Interviewer: The surface this nanobody covers on its target, VP5, takes in one face of a helix, the loop after it and a neighbouring patch of strands.

The target sequence is: MKNIYAIRDLKTNYGNPVCDINDDAAKRGFMMAVEYGQNELSKMPQDFELVKIGTFDEDTGEIVPCVMEIIITGFECLRLISREENSNAEK

The starting nanobody is: QVQLQESGGGSVQPGGSLTLSCAASGYTDLIDSMGWFRQAPGKENEGVAAIIVSDGSTTYADSVKGRFTISRDNAKDTVYLRMNSLKPEDTAIYYCASLFYLPLLDESIDYWGQGTQVTVSS

Folding the sequences together gives this model.
Amino acid sequence: MKNIYAIRDLKTNYGNPVCDINDDAAKRGFMMAVEYGQNELSKMPQDFELVKIGTFDEDTGEIVPCVMEIIITGFECLRLISREENSNAEK
Amino acid sequence: QVQLQESGGGSVQPGGSLTLSCAASGYTDLIDSMGWFRQAPGKENEGVAAIIVSDGSTTYADSVKGRFTISRDNAKDTVYLRMNSLKPEDTAIYYCASLFYLPLLDESIDYWGQGTQVTVSS
């Protein structure tokens, strides 16, 4: 069983859905894209959210939609990245 | 944050050996491949060796085949470049690089180390 995630652009639509094993794995990918990407997500993270939209059963191929759940916002990613940078600078 | 910690560079005589290492930290579960590039004075960057994380397959530049070996310690997220039979033309700054794949964006991101000098001269 895998979860289905997408990047939601608050000003337009959803990006292509992708399966991942859990929320923490999807968050790492999203956070890396915010921190190191060279696209609108990295330039304007406040316009984007990582969302869960369903599940995928690898054994049956069944897709079950869920009530959309915001996993992390682009704004929260910026806050976490800023906190990490300050912690590293103190060392 | 991503970090690539390179070590093992230095000076050796022709025919000597060196082993470079590159320890990766930050987002290491997203690394698709790791490898080494080099830049000699007055020349363009040249790919030297690469290893794909998923299956361990390797590639080498023709100029180093049979002399250089790339390997990876999955438990330590570290790649090594064993350089044997070194020649003066191997003198260069060697850069470790990691390629990350982000499925949600269908995008690859590369990150480069600061480089380590290898000098082969008598």

How do they meet?

Designer: The binder's CDR1 loop lies along the target helix from Arg28 to Tyr36, while CDR3 reaches across to target Ile7, Val18 and Leu50 on the strands. Numbering is sequential along each chain and follows no antibody scheme. Every structure and outcome here is computed, not measured.

Interviewer: Each trial makes replacements in the best binder so far, the parent. The first takes Tyr27 to Leu and Leu105 to Trp. What happens?

Designer: Tyr27 lies against target Arg28, Met31, Met32 and Tyr36 and hydrogen-bonds to Glu35; Leu105 touches target Ile7, Ala33 and Leu41. The variant ranks far worse and has no reliable placement on VP5. Leucine cannot make tyrosine's hydrogen bond, and tryptophan may be too bulky, so either could be responsible.

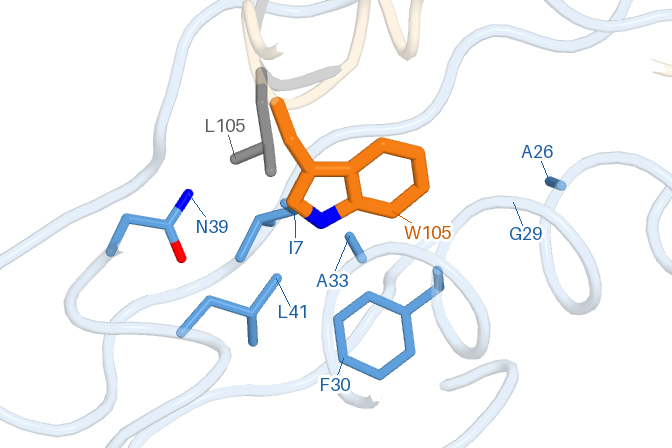
Leu105 to Trp, with the old side chain gray, the new one orange, and target residues including Ile7, Ala33 and Leu41 blue. Throughout, dashed lines are the polar contacts of just the one model drawn; the discussion ignores those that don't recur across predictions.

Interviewer: What about Leu104 to Tyr with Tyr111 to His?

Designer: Leu104 sits among target Tyr5, Ala6, Ile7, Val18 and Leu50, and Tyr111 touches target Tyr36. Predicted affinity decreases sharply, leaving the binding position uncertain. The largely hydrophobic strand patch may suit leucine better than a ring with a polar tip.

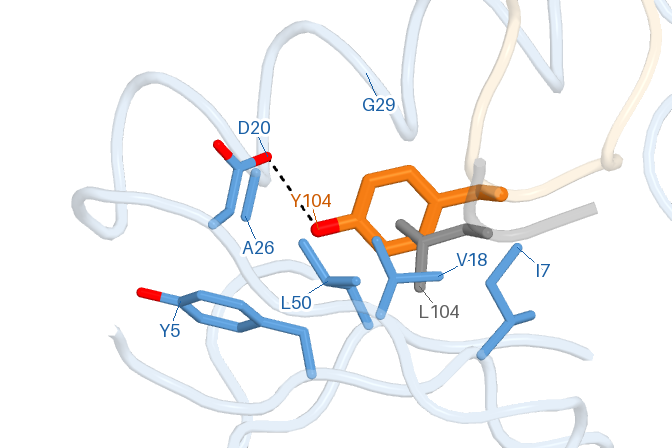
Leu104 to Tyr beside target Ile7, Val18, Asp20 and Leu50.

Interviewer: And Asp29 to Pro with Leu30 to Phe?

Designer: Asp29 forms a salt bridge with target Arg28, while Leu30 touches target Met32. This pair ranks far lower, with no dependable contacts to read. Proline removes the charge and restricts the backbone, which could distort CDR1 just as it has to accommodate a larger ring.

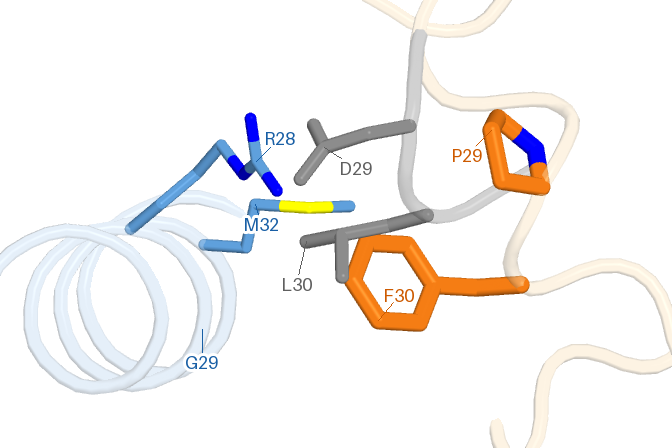
Asp29 to Pro and Leu30 to Phe near target Arg28 and Met32.

Interviewer: How does Tyr27 to Asp fare with Asp29 to Glu?

Designer: Both original residues touch target Arg28, and Tyr27 extends along the helix. The design ranks much worse and its placement is unresolved. Aspartate probably gives up the ring's packing while bringing negative charge near target Glu35.

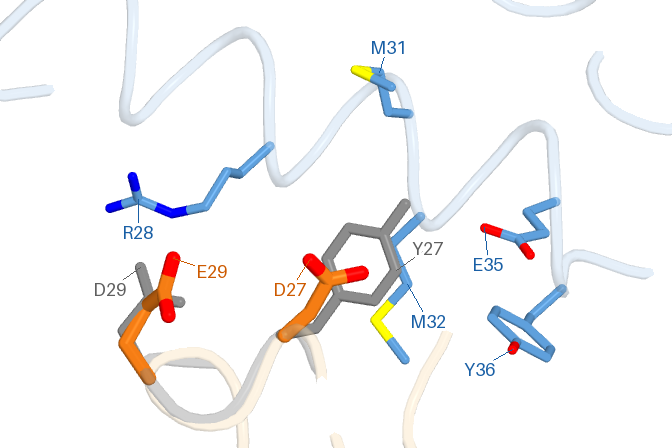
Tyr27 to Asp and Asp29 to Glu, laid onto the parent's pose, with target Arg28, Met32 and Glu35.

Interviewer: In CDR3, what comes of Leu102 to Tyr and Leu104 to Met?

Designer: Leu102 rests on target Met32 and Ala33, and Leu104 on the strand patch. Predicted affinity is essentially unchanged, so the parent stays. Met104 keeps leucine's partners, and Tyr102 meets target Ile7, Gly29, Phe30 and Ala33. CDR3 gains other contacts too, but binder Tyr27 loses target Met31 and its hydrogen bond to Glu35, so gains and losses may cancel.

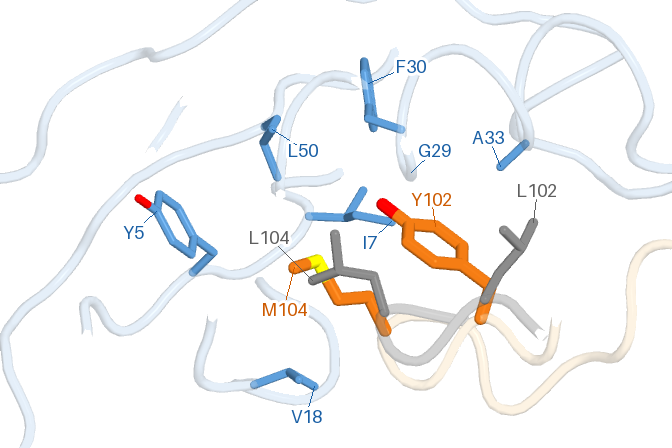
Leu102 to Tyr and Leu104 to Met among target Ile7, Val18, Phe30 and Ala33.

Interviewer: What about Leu105 to Ile and Glu107 to Gln?

Designer: Leu105 touches target Ile7, Ala33 and Leu41, and Glu107 hydrogen-bonds to target Asn39. The variant ranks better and becomes the parent. Ile105 touches only Ala33, while Gln107 bonds to the backbone of target Gln38. Binder Pro103 now reaches target Val18, and binder Leu104 adds target Phe30. An amide can donate a hydrogen bond where a carboxylate cannot, and the loop may settle more snugly, though neither replacement can be credited alone.

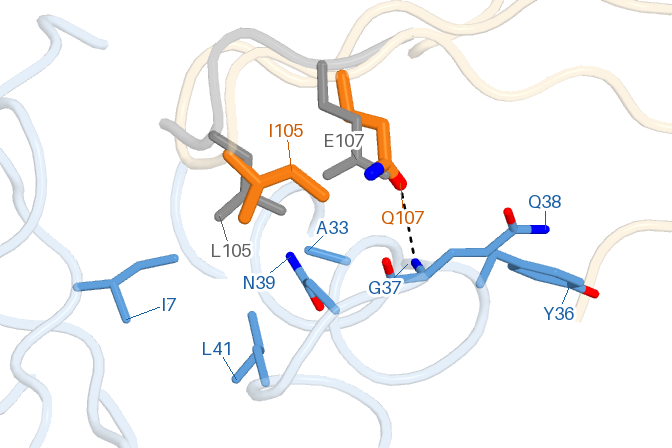
Leu105 to Ile and Glu107 to Gln beside target Ala33, Gln38 and Asn39.

Interviewer: From that parent, what follows Tyr27 to Ser and Ile105 to Thr?

Designer: Tyr27 here also hydrogen-bonds to the backbone of target Met31, and Ile105 touches target Ala33. There is a large decrease in predicted affinity, and no trustworthy complex. Both new side chains are smaller and polar, so lost hydrophobic packing is a likely cause.

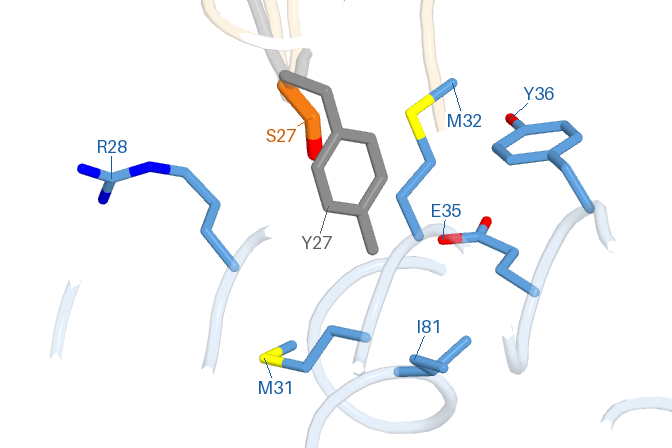
Tyr27 to Ser, superimposed on the parent's pose, with target Met31, Met32, Glu35 and Tyr36.

Interviewer: And Asp29 to Phe with Ile109 to Lys?

Designer: Asp29 pairs with target Arg28, and Ile109 leans on target Tyr36. The result ranks far lower, without a clear binding arrangement. Removing a salt bridge and putting a charge at a hydrophobic contact could each be costly.

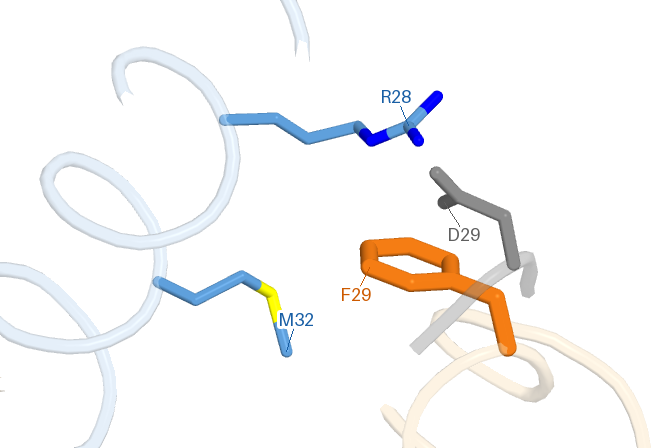
Asp29 to Phe near target Arg28 and Met32.

Interviewer: What happens with Leu30 to Ile and Phe100 to Ile?

Designer: Both touch target Met32, and Leu30 also meets target Arg28. This design ranks far worse, and its contacts are too uncertain to describe. Isoleucine branches close to the backbone and may cover the methionine less well than the original side chains.

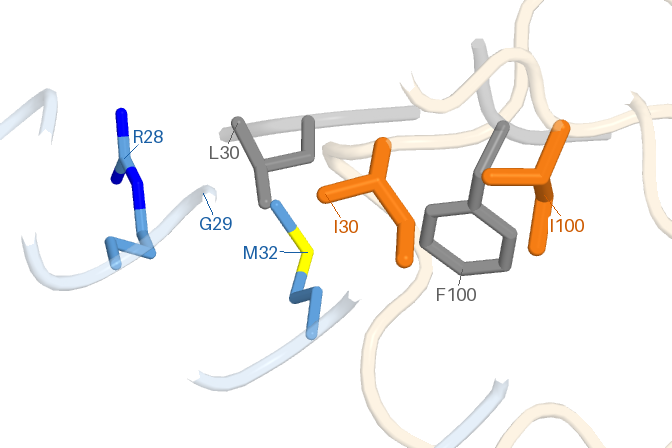
Leu30 to Ile and Phe100 to Ile around target Arg28, Gly29 and Met32.

Interviewer: How about Leu104 to Thr and Ile105 to Phe?

Designer: Leu104 covers the strand patch and target Phe30, with Ile105 next door on target Ala33. Predicted affinity decreases greatly, and no convincing fit emerges. Threonine may underfill the patch while phenylalanine crowds the helix.

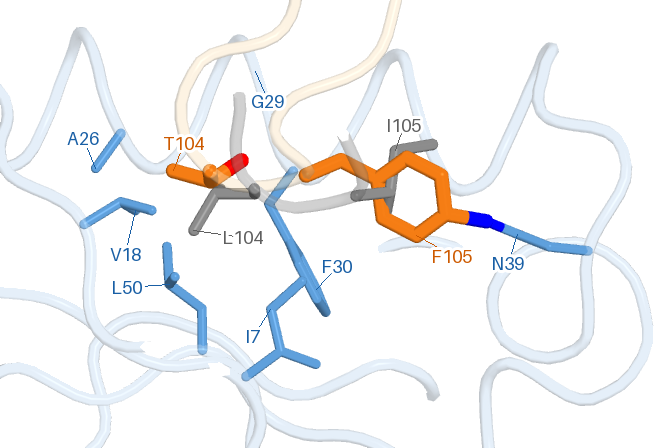
Leu104 to Thr and Ile105 to Phe with target Ile7, Val18, Phe30 and Asn39.

Interviewer: And Leu102 to Gly with Leu104 to His?

Designer: Leu102 covers target Met32 and Ala33, and Leu104 the strand patch. The variant ranks much lower and cannot be placed with confidence. Glycine removes a side chain and histidine adds polarity, which plausibly weakens the hydrophobic face of CDR3.

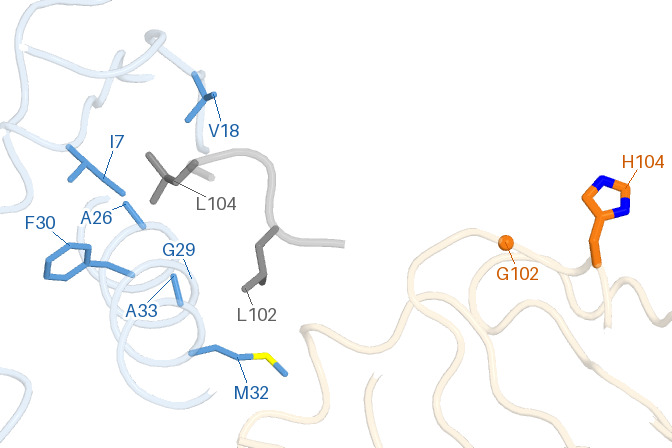
Leu102 to Gly and Leu104 to His, laid onto the parent's pose, near target Ile7, Val18, Met32 and Ala33.

Interviewer: What comes of Asp29 to Glu and Phe100 to Tyr?

Designer: Asp29 has its salt bridge to target Arg28, and Phe100 lies on target Met32. Predicted affinity increases, and both replacements are carried forward. Glu29 still touches Arg28, though without the salt bridge in this model, and Tyr100 stays on Met32. Binder Tyr27 loses its contact with Arg28. These contacts do not explain the gain.

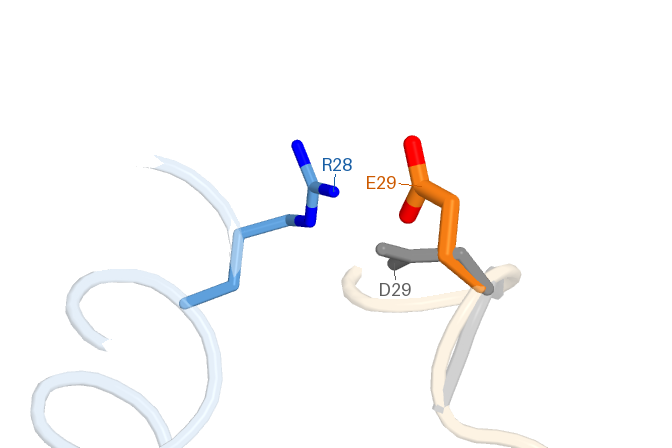
Asp29 to Glu beside target Arg28.

Interviewer: What about Tyr27 to Arg and Ile109 to Val?

Designer: Both touch target Tyr36, and Tyr27 also holds target Met31, Met32 and Glu35. The pair ranks far worse, with the binding position in doubt. Arginine could in principle pair with Glu35, but probably cannot reproduce the ring's fit, and valine offers Tyr36 less surface.

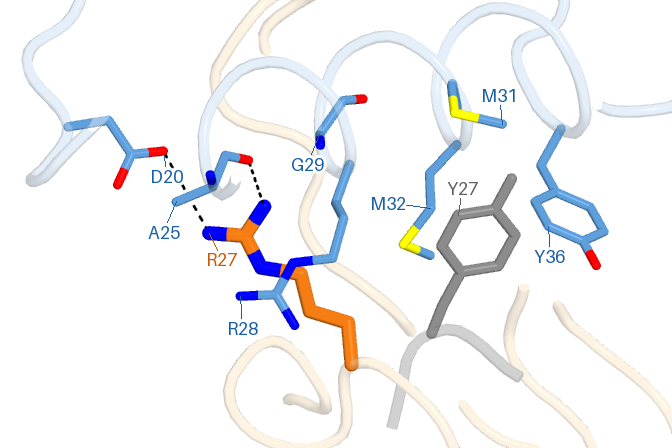
Tyr27 to Arg with target Arg28, Met31, Met32 and Tyr36.

Interviewer: And Tyr27 to Leu with Leu30 to Ser?

Designer: Tyr27 has those same helix contacts, and Leu30 touches target Arg28 and Met32. Predicted affinity decreases steeply, and the complex is poorly defined. The likely costs are tyrosine's hydrogen bonds and the hydrophobic cover over Met32.

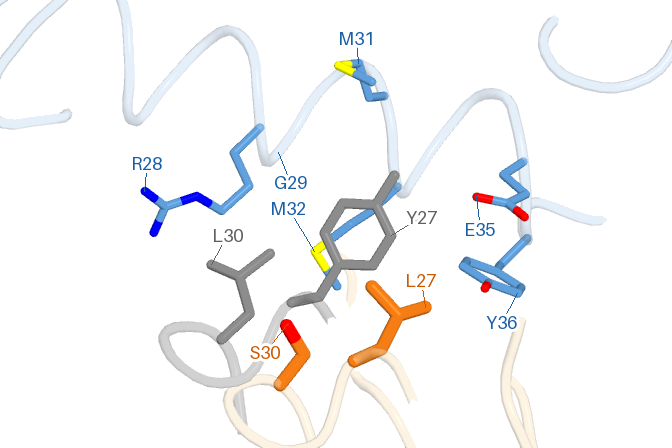
Tyr27 to Leu and Leu30 to Ser along target Arg28, Met32, Glu35 and Tyr36.

Interviewer: Tyr100 to Phe and Ile105 to Leu restore starting residues. How do they fare?

Designer: Tyr100 touches target Met32, and Ile105 target Ala33. The variant ranks lower than the parent. Phe100 keeps Met32 and Leu105 adds target Ile7, but binder Leu104 loses target Phe30, and binder Gln107 switches from the target's Gln38 backbone to Asn39. This suggests that isoleucine helps position its neighbours, although the missing hydroxyl at binder position 100 may matter too.

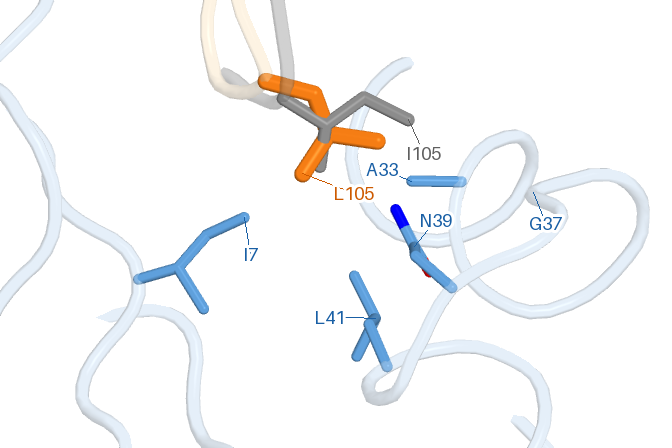
Ile105 to Leu near target Ile7, Ala33 and Asn39.

Interviewer: What happens with Tyr100 to Trp and Leu104 to Met?

Designer: Tyr100 rests on target Met32, and Leu104 on target Tyr5, Ile7, Val18, Phe30 and Leu50. This ranks far worse and yields no reliable placement. Methionine is tolerated in the earlier trial alongside binder Tyr102, so suspicion falls on tryptophan's bulk, though the parents differ.

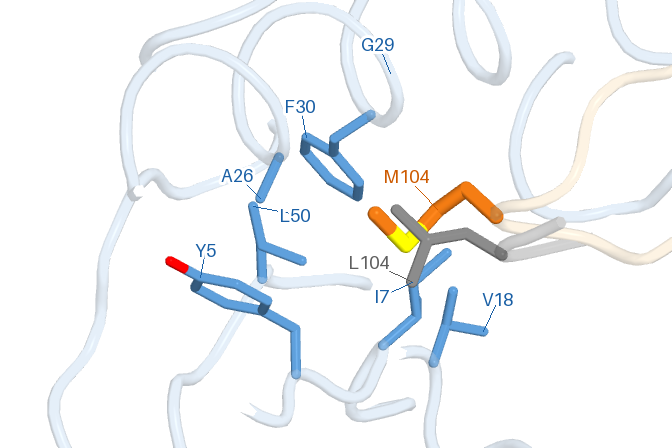
Leu104 to Met among target Ile7, Val18, Phe30 and Leu50.

Interviewer: And Tyr100 to Phe with Leu104 to Tyr?

Designer: The old contacts are again target Met32 and the strand patch. Predicted affinity decreases by a wide margin. Phe100 stays on Met32, while Tyr104 gains target Ala26, Gly29 and a hydrogen bond to Asp20 but loses Phe30. Binder Leu30 lets go of target Arg28, and binder Leu102 of target Ala33. The ring may shift the interface at a cost the new bond cannot repay.

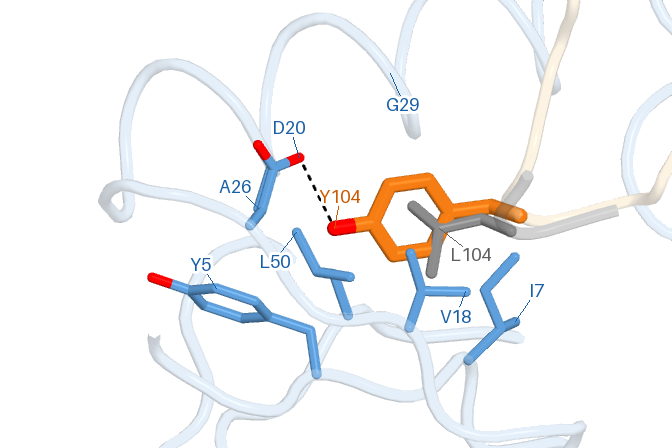
Leu104 to Tyr with target Val18, Asp20, Ala26 and Gly29.

Interviewer: How about Pro103 to Lys and Tyr111 to Arg?

Designer: Pro103 touches target Val18, while Tyr111 has no consistent partner in this parent. The design ranks higher and takes over as parent. Lys103 keeps Val18, hydrogen-bonds to the backbone of target Cys19 and forms a salt bridge with target Asp20. Arg111 lies against target Tyr36, and binder Leu104 loses target Tyr5. Lysine's hydrocarbon stem and charged tip seem suited to a hydrophobic patch with an acidic edge, but arginine against the aromatic ring may contribute as well.

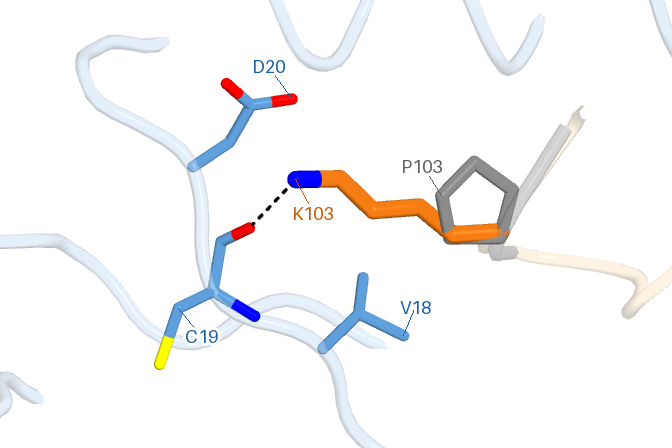
Pro103 to Lys beside target Val18, Cys19 and Asp20.

Interviewer: What comes of Leu104 to Phe and Gln107 to Thr?

Designer: Leu104 touches target Ile7, Val18, Phe30 and Leu50, and Gln107 bonds to the backbone of target Gln38. The variant ranks far lower. Phe104 gains target Tyr5, Ala26 and Gly29 but loses Phe30, as tyrosine does there, and Thr107 makes no lasting contact. The ring probably sits differently from leucine, and threonine seems too short to reach the target loop.

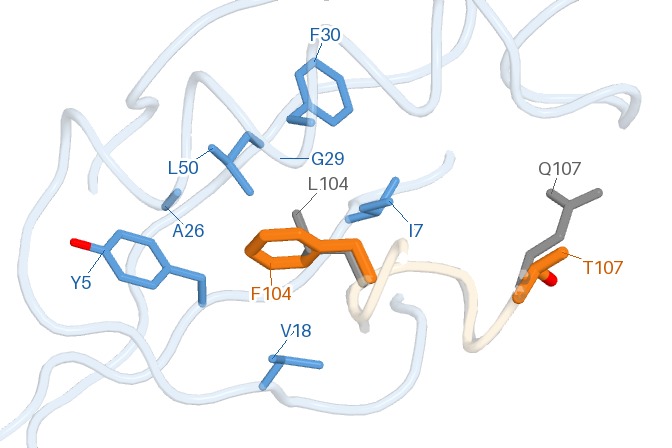
Leu104 to Phe and Gln107 to Thr, with target Ile7, Val18, Phe30 and Leu50.

Interviewer: Which design is best overall?

Designer: The one carrying Asp29 to Glu, Phe100 to Tyr, Pro103 to Lys, Leu105 to Ile, Glu107 to Gln and Tyr111 to Arg. It ranks far better than the start, and its interface is predicted with confidence.

Its sequence is: QVQLQESGGGSVQPGGSLTLSCAASGYTELIDSMGWFRQAPGKENEGVAAIIVSDGSTTYADSVKGRFTISRDNAKDTVYLRMNSLKPEDTAIYYCASLYYLKLIDQSIDRWGQGTQVTVSS

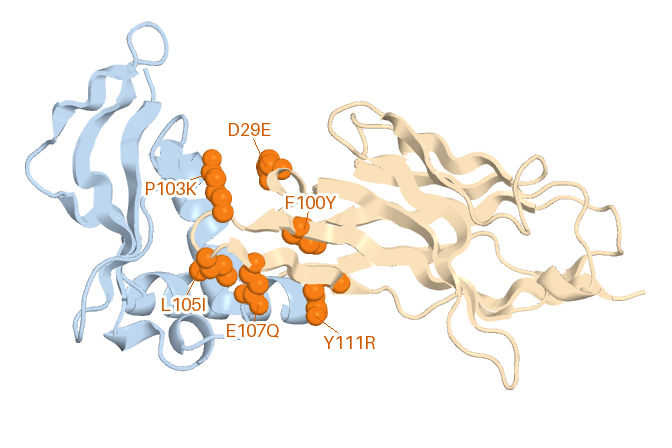
The whole final complex, with VP5 pale blue, the binder pale orange and side chains that differ from the start as orange spheres.

Interviewer: So what does this target want from a binder?

Designer: Along the helix, the predictions favor tyrosine at binder position 27, with its ring against target Met31, Met32 and Tyr36 and hydrogen bonds to Glu35 and the Met31 backbone. Binder position 29 suits an acid facing target Arg28, and Glu29 does form that salt bridge in the final model. Binder Leu30, Tyr100 and Leu102 give target Met32 a hydrophobic cover, while binder Val2, Ile109 and Arg111 gather around target Tyr36.

Toward the strands, they favor leucine at binder position 104, touching target Ile7, Val18, Phe30 and Leu50. Beside it they favor a long positive side chain at 103 for target Asp20, isoleucine at 105 for target Ala33, and glutamine at 107 for the target's Gln38 backbone.

They argue against replacing binder Tyr27, putting rings or polar residues at 104, and shrinking the hydrophobic contacts. Since every trial pairs its replacements, these preferences are inferences, best supported at binder positions 27 and 104.